Q: The surface this antibody Fv covers combines helices with neighbouring loops on DNA-directed RNA polymerase subunit omega, from Bacillota.

The target is: MMYPSIDSLTTKYDSKYIIAVAAAKRARQLVEGAKELVEVNTKKPVSIALFELDAGKILIERVKPGAKQ

The starting design is: VH: EVQLVQSGAEVKKPGASVKVSCKASGYSVSNGPIHWVRQAPGQGLEWIGGILPLLGTRKYRQKFQGRVTMTADTSTSTVYMELSSLRSEDTAVYYCARLVRENVFSPGDGYTMVWGQGTLVTVSS VL: DVQVTQSPSSLSASVGDRVTITCRSSQSVQLSSGYNDLSWYLHKPGKAPQLLIYEASNRASGVPDRFSGSGSGTDFTLTISSLQPEDFATYYCMQDLSSPWTFGQGTKVEIK

Predicted complex (target, then binder):
């Protein structure tokens, strides 16, 4: 399989939306020239992003709205 | 500020188990991985394993497979590492740590490393 | 597994000395993107490890510019250009290209 297993990505039903948003945002960054953080046998940006998430390379932390003036 | 705060020192007998907690303050543990690293007296640093709470994924160094369990409680923003069948060579300081390469919501700010203060586990016969 | 080996295991130095520590991995830790999964840490007894260098050559936030990293692939170097009293510690390189993460055996930098 060119993707992480579906069981690995969806074992937390309530987190499925967060995973999808993170993968989409990261895939756009990869299309725009960001360095890939994993060595995988696919060129599809969404697939690479999912592998990066599965490898623990990605932080999903929103900046708090009041942190800046 | 992001901090990882660990539970206090433990003294255990051989054959027992220990469960060390690592509480994240300033964010949720579901936002990235937590890794566990230990240092036995006179030894170097040794990676034990890691958990990705968002994905429910756990990866353990082979020598600990079957003896270590990592779990997360997102409601308290806490990760746990439980090591069973303790031996005297498991005496060490245990650290939790967060190492990431990229923050998907703040690109270019991504490389961060945060360590807990360490938890001494002493296994004595 | 990827092994990383440091040299020397220990060294004695004086304040102001230039110190060089090397790290060699058993296989390349460089991704085809050019990313090197190699970092350097400072560790003192009773304290958590402190990140010094990530991605082989990037200084972590708050780390003085006397610390520098270089190298790629399998051969890496940490240099302390002018040793300070607070720099007497044990230094580790670490690879996280693949699980398990592996640390070098450490290099203890002692006062002469």
């Amino acid at each position: 399989m060119m993707y992480p297993s579906i069981d690995s990505l969806t074992t937390k039903y309530d987190s499925k939306y967060i995973i999808a948003v993170a993968a989409a945002k990261r895939a756009r960054q990869l299309v725009e020239g960001a360095k890939e953080l994993v060595e995988v046998n696919t060129k599809k940006p969404v697939s690479i992003a999912l592998f990066e998430l599965d490898a623990g390379k990605i932080l999903i932390e929103r900046v708090k709205p009041g942190a800046k003036q | 500020e992001v901090q990882l705060v660990q539970s206090g020192a433990e003294v255990k007998k051989p054959g027992a188990s220990v469960k060390v907690s690592c509480k994240a303050s300033g964010y949720s543990v579901s936002n990235g991985p937590i890794h566990w690293v230990r240092q036995a007296p006179g030894q170097g640093l040794e990676w034990i394993g890691g958990i990705l709470p968002l994905l429910g994924t756990r990866k353990y160094r082979q020598k600990f497979q079957g003896r270590v369990t990592m779990t997360a409680d997102t409601s308290t923003s806490t990760v746990y590492m439980e090591l069973s069948s303790l031996r005297s060579e498991d005496t060490a300081v245990y650290y939790c740590a967060r190492l990431v390469r990229e923050n998907v919501f703040s690109p270019g700010d991504g490389y961060t490393m945060v360590w807990g203060q360490g938890t001494l586990v002493t296994v004595s016969s | 597994d990827v092994q990383v080996t440091q040299s020397p295991s220990s060294l004695s130095a004086s304040v102001g000395d230039r110190v060089t520590i090397t790290c060699r991995s058993s296989q390349s830790v460089q991704l085809s993107s050019g990313y090197n999964d190699l970092s350097w840490y400072l560790h003192k007894p009773g304290k958590a490890p402190q990140l010094l260098i990530y991605e082989a050559s990037n200084r972590a936030s708050g780390v003085p510019d006397r610390f520098s990293g270089s190298g790629s692939g399998t051969d890496f170097t940490l240099t302390i250009s002018s040793l300070q009293p607070e720099d007497f510690a044990t230094y580790y390189c670490m690879q996280d290209l693949s699980s398990p993460w592996t640390f070098g055996q450490g290099t203890k930098v002692e006062i002469k």

How do they meet?

A: The heavy chain follows the target's Lys57 to Glu61 backbone and reaches the helices, while the light chain covers Lys35 to Glu39. Binder residues carry H: or L:, target residues have no prefix, and numbering is sequential along each chain. All structures and binding effects here are computed, not measured.

Q: What does H:L54I + H:V100A + H:F105Y do?

A: It is predicted to be harmless, without a gain, so the start remains the working design. H:Ile54 in CDR-H2 loses Ile60. In CDR-H3, H:Ala100 still meets Leu59, H:Tyr105 trades Val21 for Arg62, and H:Val104 loses its hydrogen bond to Gln29.

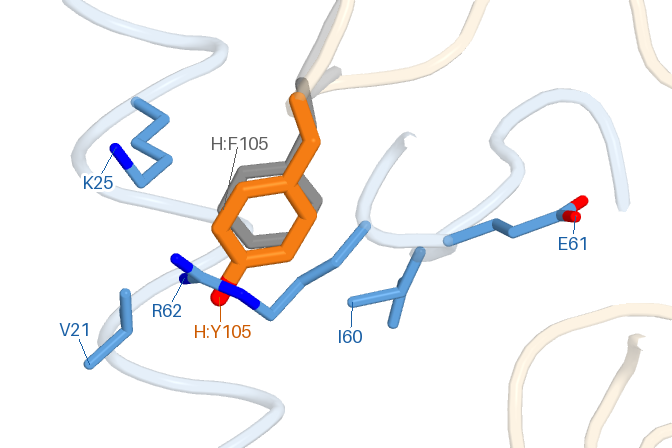
H:F105Y is shown with the old side chain gray, the new one orange, and target residues including Val21, Lys25 and Arg62 blue. Throughout, dashed lines are the polar contacts of just the one model drawn; the text counts only contacts that most of the models share.

Q: And H:G32P + H:G56R + H:F105H?

A: This is a poorer predicted binder and is dropped. No reliable pose emerges to explain it, though histidine may suit Val21 and Ile60 less than the more hydrophobic H:Phe105. Both glycines make little or no contact, but replacing them could strain their loops.

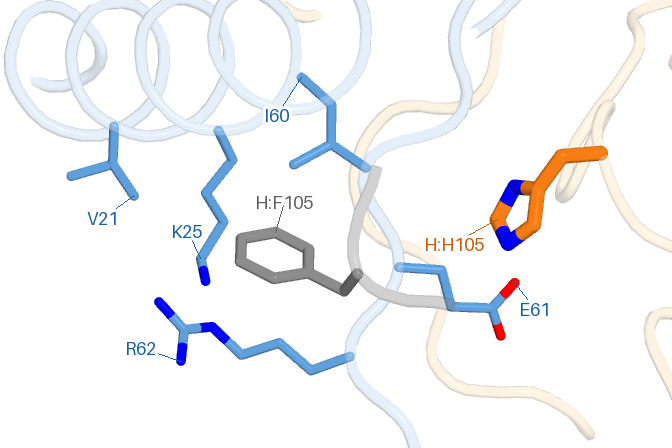
H:F105H is overlaid on the earlier pose beside Val21, Lys25 and Ile60.

Q: What about H:N31S + H:R101I + L:S33L?

A: The step is predicted to be very harmful, and the variant's placement is uncertain. Beforehand, H:Asn31 touches Ile60, H:Arg101 lies against Leu37 and Lys57, and L:Ser33 hydrogen-bonds to the Glu36 backbone. Leucine lacks serine's hydroxyl, which may contribute.

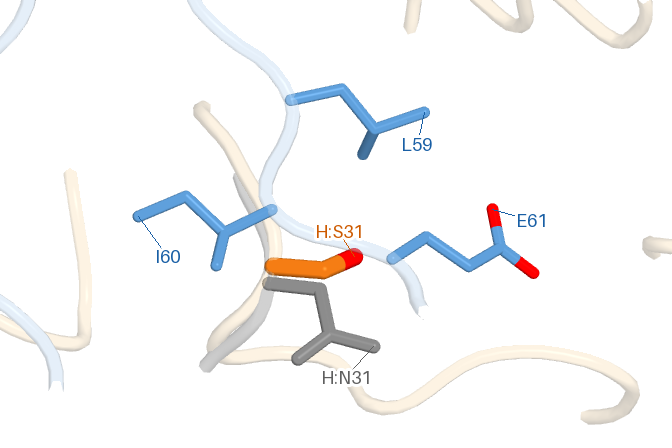
H:N31S is overlaid on the earlier pose near Leu59, Ile60 and Glu61.

Q: How does H:L54I + H:V100A + H:R101Y fare?

A: Predicted binding is about the same, so the working design stays. H:Tyr101 keeps arginine's packing and backbone bond without placing a positive charge beside Lys57. H:Ala100 retains Leu59, but H:Ile54 loses Ser15 and H:Val104 its bond to Gln29.

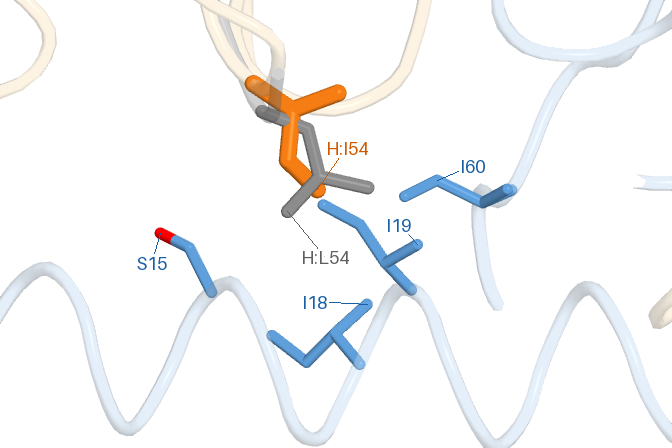
H:L54I appears with Ser15, Ile18, Ile19 and Ile60.

Q: What comes of H:F105Q + L:L31N + L:S32K?

A: A much poorer predicted binder results, with no dependable pose. Polar amides replace H:Phe105 and L:Leu31, which rests on Leu37 and Val38, plausibly weakening two hydrophobic patches. The hydroxyl of L:Ser32, a partner for Glu39, also disappears.

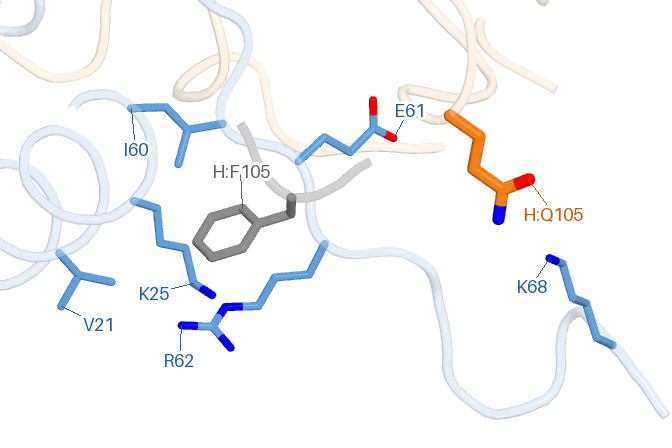
H:F105Q is superimposed on the earlier pose near Val21, Lys25 and Ile60.

Q: And H:S28N + L:D37A?

A: The pair is predicted to be helpful and enters the working design. L:Ala37 in CDR-L1 gives up a salt bridge to Lys57, but L:Asp96 in CDR-L3 takes it over. H:Arg101 no longer holds its charge near Lys57, perhaps easing repulsion, though it loses its backbone bond there and its Leu37 contact. H:Asn28, like the serine, has no steady partner.

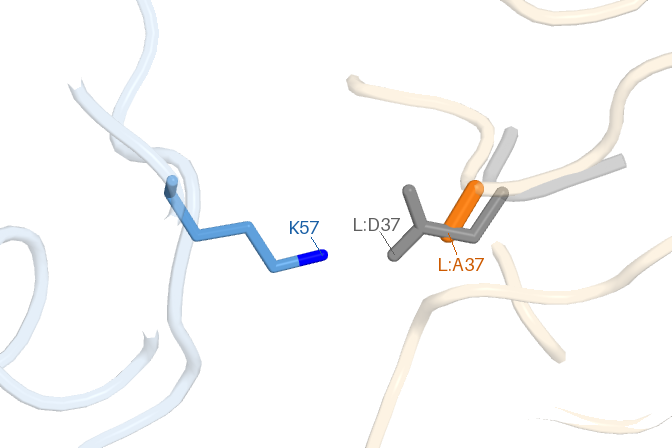
L:D37A is drawn beside Lys57.

Q: What does H:N103I + H:P107Q change?

A: It makes a poorer predicted binder. H:Asn103 touches Leu59 and hydrogen-bonds to the Glu61 backbone; isoleucine does neither, although its own backbone bonds to Gln29. H:Gln107 loses proline's packing against Gln29, so either CDR-H3 substitution could be responsible.

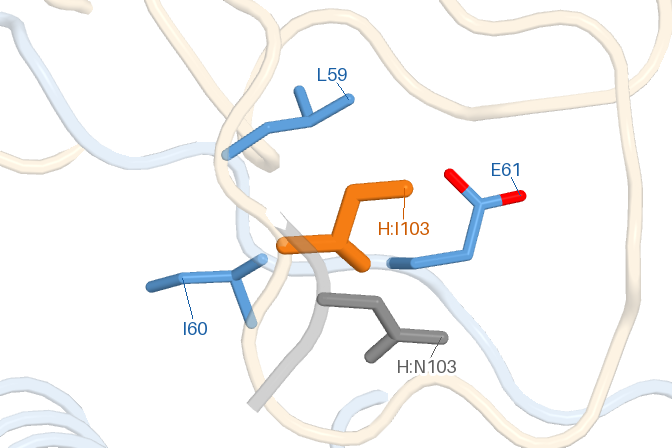
H:N103I appears with Leu59, Ile60 and Glu61.

Q: How about H:N31K + H:G32I + H:V104Q?

A: This is predicted to be very harmful, and the pose is unresolved. H:Val104 normally sits against Lys25, Arg26 and Ile60, where a longer, polar glutamine may fit badly. The bulkier CDR-H1 residues could also disturb the backbone bond from H:Asn31 to Ile60.

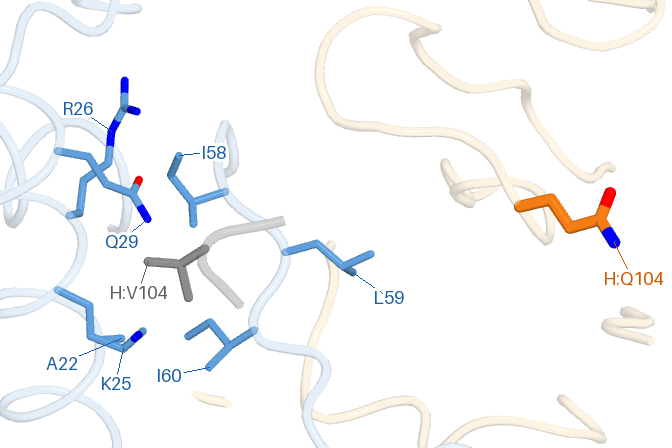
H:V104Q is overlaid on the earlier pose among Lys25, Arg26 and Ile60.

Q: What happens with H:P33M + H:F105Y + L:Y35I?

A: It gives a better predicted binder, the new working design. H:Met33 still meets Gly56, H:Tyr105 keeps phenylalanine's partners, and L:Ile35 touches Lys35 instead of Leu37. The benefit may be indirect: H:Lys59 gains a salt bridge to Asp54, and H:Asn31 another hydrogen bond to Ile60.

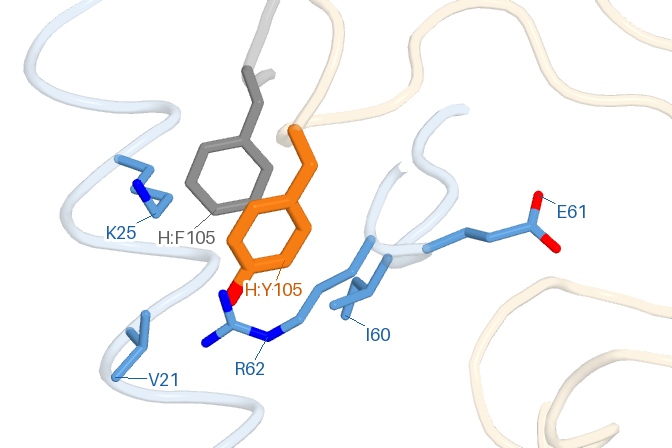
H:F105Y is shown with Lys25, Ile60, Glu61 and Arg62.

Q: And H:G32D + H:R98K?

A: The pair is predicted to be harmful. H:Asp32 gains a bond to the Ile60 backbone, but H:Asn31 loses both of its own. H:Lys98 lacks arginine's salt bridge to Glu61 and only grazes Leu59. The new carboxylate may also repel Glu61.

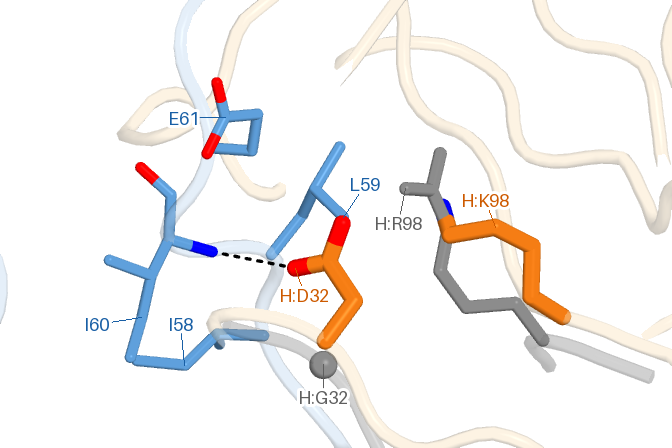
H:G32D + H:R98K appears beside Ile58, Leu59, Ile60 and Glu61.

Q: What is the effect of H:T57K + H:E102Y + L:L31Y?

A: The variant is a far poorer predicted binder, which its contacts do not readily explain. Both tyrosines touch more of the target, although H:Tyr102 loses a backbone bond to Lys57. H:Lys57 replaces threonine's hydrogen bond to Asp54 with a salt bridge while H:Lys59 loses its own, suggesting competition.

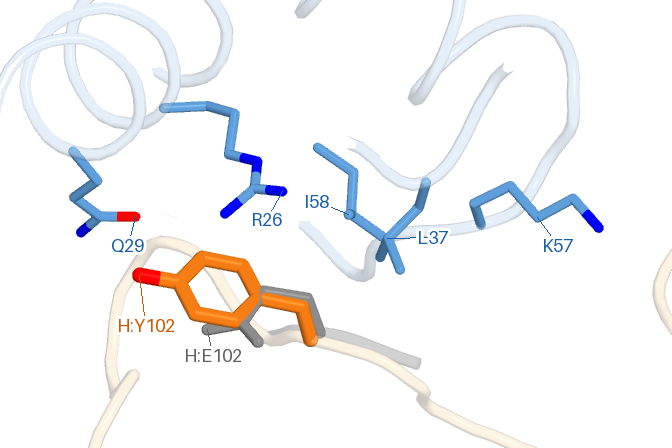
H:E102Y is drawn with Arg26, Gln29, Leu37 and Lys57.

Q: How does H:V100T + H:V104S do?

A: It is predicted to be strongly harmful. H:Ser104 keeps valine's backbone bonds and Ala22 contact but loses Lys25, Arg26 and Ile60, probably leaving that niche underfilled. H:Thr100 adds contact with Ile58, yet brings a hydroxyl to hydrophobic surroundings.

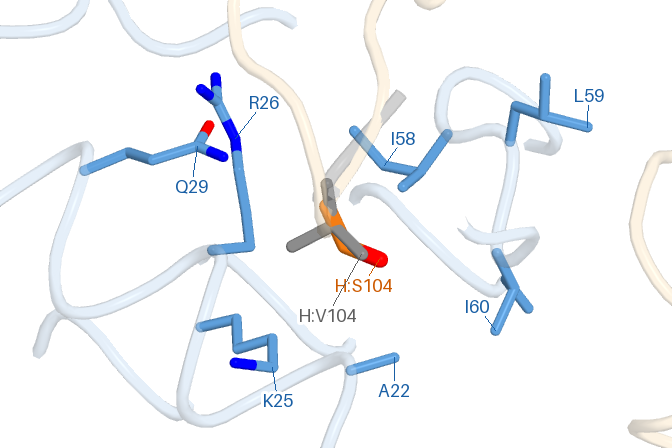
H:V104S is shown among Ala22, Lys25, Arg26 and Ile60.

Q: What about H:R101Q + H:Y105W + L:D96E?

A: That is a much poorer predicted binder, and its pose shifts. H:Trp105 retains only Lys25 among tyrosine's partners, perhaps because it is too large. The H:Gln101 backbone pairs with Val63 instead of Lys57, while L:Glu96 preserves the salt bridge.

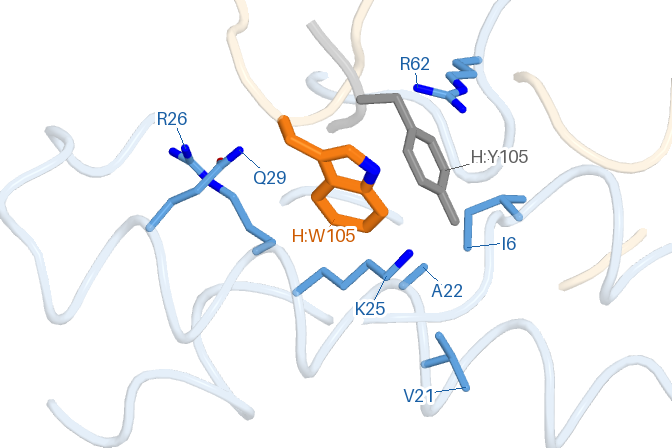
H:Y105W appears with Val21, Lys25 and Arg62.

Q: And H:N31G + H:L54I + H:V100A?

A: These are predicted to be helpful and join the working design. H:Gly31 keeps the backbone bond to Ile60 without a side chain, H:Ile54 adds Ile60 to its helix contacts, and H:Ala100 adds Ile58. H:Glu102 gains a salt bridge to Arg26. Smaller residues may allow closer seating, but H:L54I + H:V100A also occurs in two neutral steps, so context or the glycine probably matters.

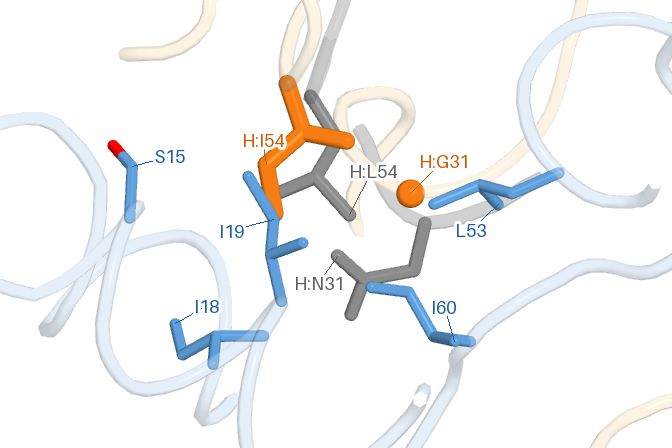
H:N31G + H:L54I is drawn with Ser15, Ile18, Ile19 and Ile60.

Q: What does H:M33P + H:T57K + H:Y105F do?

A: It is predicted to be very harmful. H:Pro33 loses methionine's contact with Ala55, while H:Phe105 keeps tyrosine's partners. Again H:Lys57 gains a salt bridge to Asp54 as H:Lys59 loses one, consistent with competition, though the reversions may contribute.

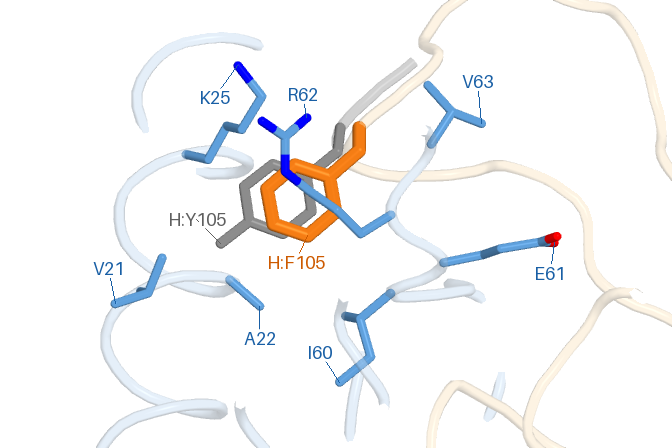
H:Y105F is shown beside Lys25, Ile60, Glu61 and Arg62.

Q: How about H:N28V + H:N103F + H:P107A?

A: A far poorer predicted binder results. H:Phe103 loses asparagine's bond to Glu61, H:Ala107 leaves Gln29, and neighbouring backbone bonds to Leu59 and Gln29 vanish along with the Arg26 salt bridge. This suggests CDR-H3 loosens. H:Val28 gives up only glancing contacts.

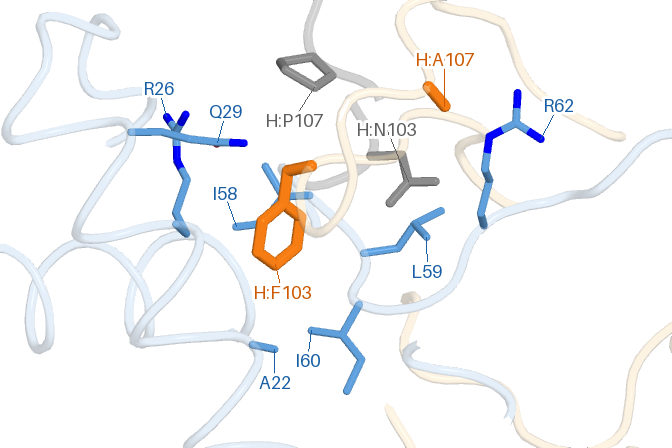
H:N103F + H:P107A appears with Arg26, Gln29 and Leu59.

Q: Which design is best overall?

A: The one carrying H:S28N + H:N31G + H:P33M + H:L54I + H:V100A + H:F105Y + L:Y35I + L:D37A is a far better predicted binder than the start, with a confidently modelled interface.

Its sequence is: VH: EVQLVQSGAEVKKPGASVKVSCKASGYNVSGGMIHWVRQAPGQGLEWIGGILPILGTRKYRQKFQGRVTMTADTSTSTVYMELSSLRSEDTAVYYCARLARENVYSPGDGYTMVWGQGTLVTVSS VL: DVQVTQSPSSLSASVGDRVTITCRSSQSVQLSSGINALSWYLHKPGKAPQLLIYEASNRASGVPDRFSGSGSGTDFTLTISSLQPEDFATYYCMQDLSSPWTFGQGTKVEIK

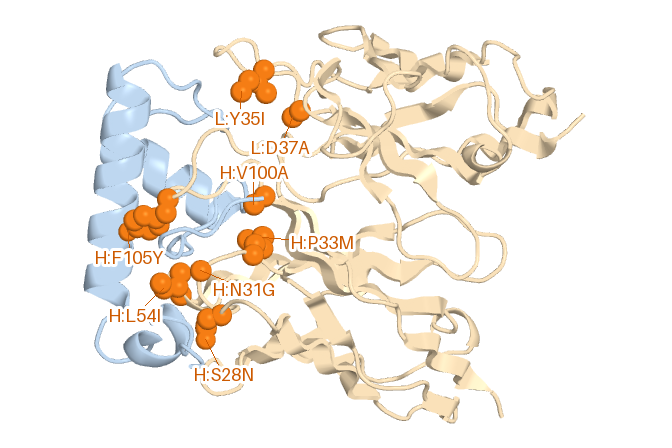
The whole complex shows the target pale blue, the binder pale orange, and side chains differing from the start as orange spheres.

Q: What does this target want from a binder?

A: The predictions favor backbone pairing with Lys57, Leu59 and Ile60, supported by polar H:Asn103, compact hydrophobic H:Val104, an aromatic ring the size of H:Tyr105, and H:Pro107. They favor aliphatic side chains such as H:Ile54 against Ile18 and Ile19, and L:Leu31 against Leu37 and Val38, while small H:Gly31 and H:Ala100 suffice. The preferred charge pairs are H:Lys59 with Asp54, H:Glu102 with Arg26, and L:Asp96 with Lys57.

They disfavor polar replacements for H:Val104, hydrophobic replacements for H:Asn103, enlarging H:Gly32, and a second lysine beside Asp54. Every step combines substitutions, so these single-position preferences remain inferences.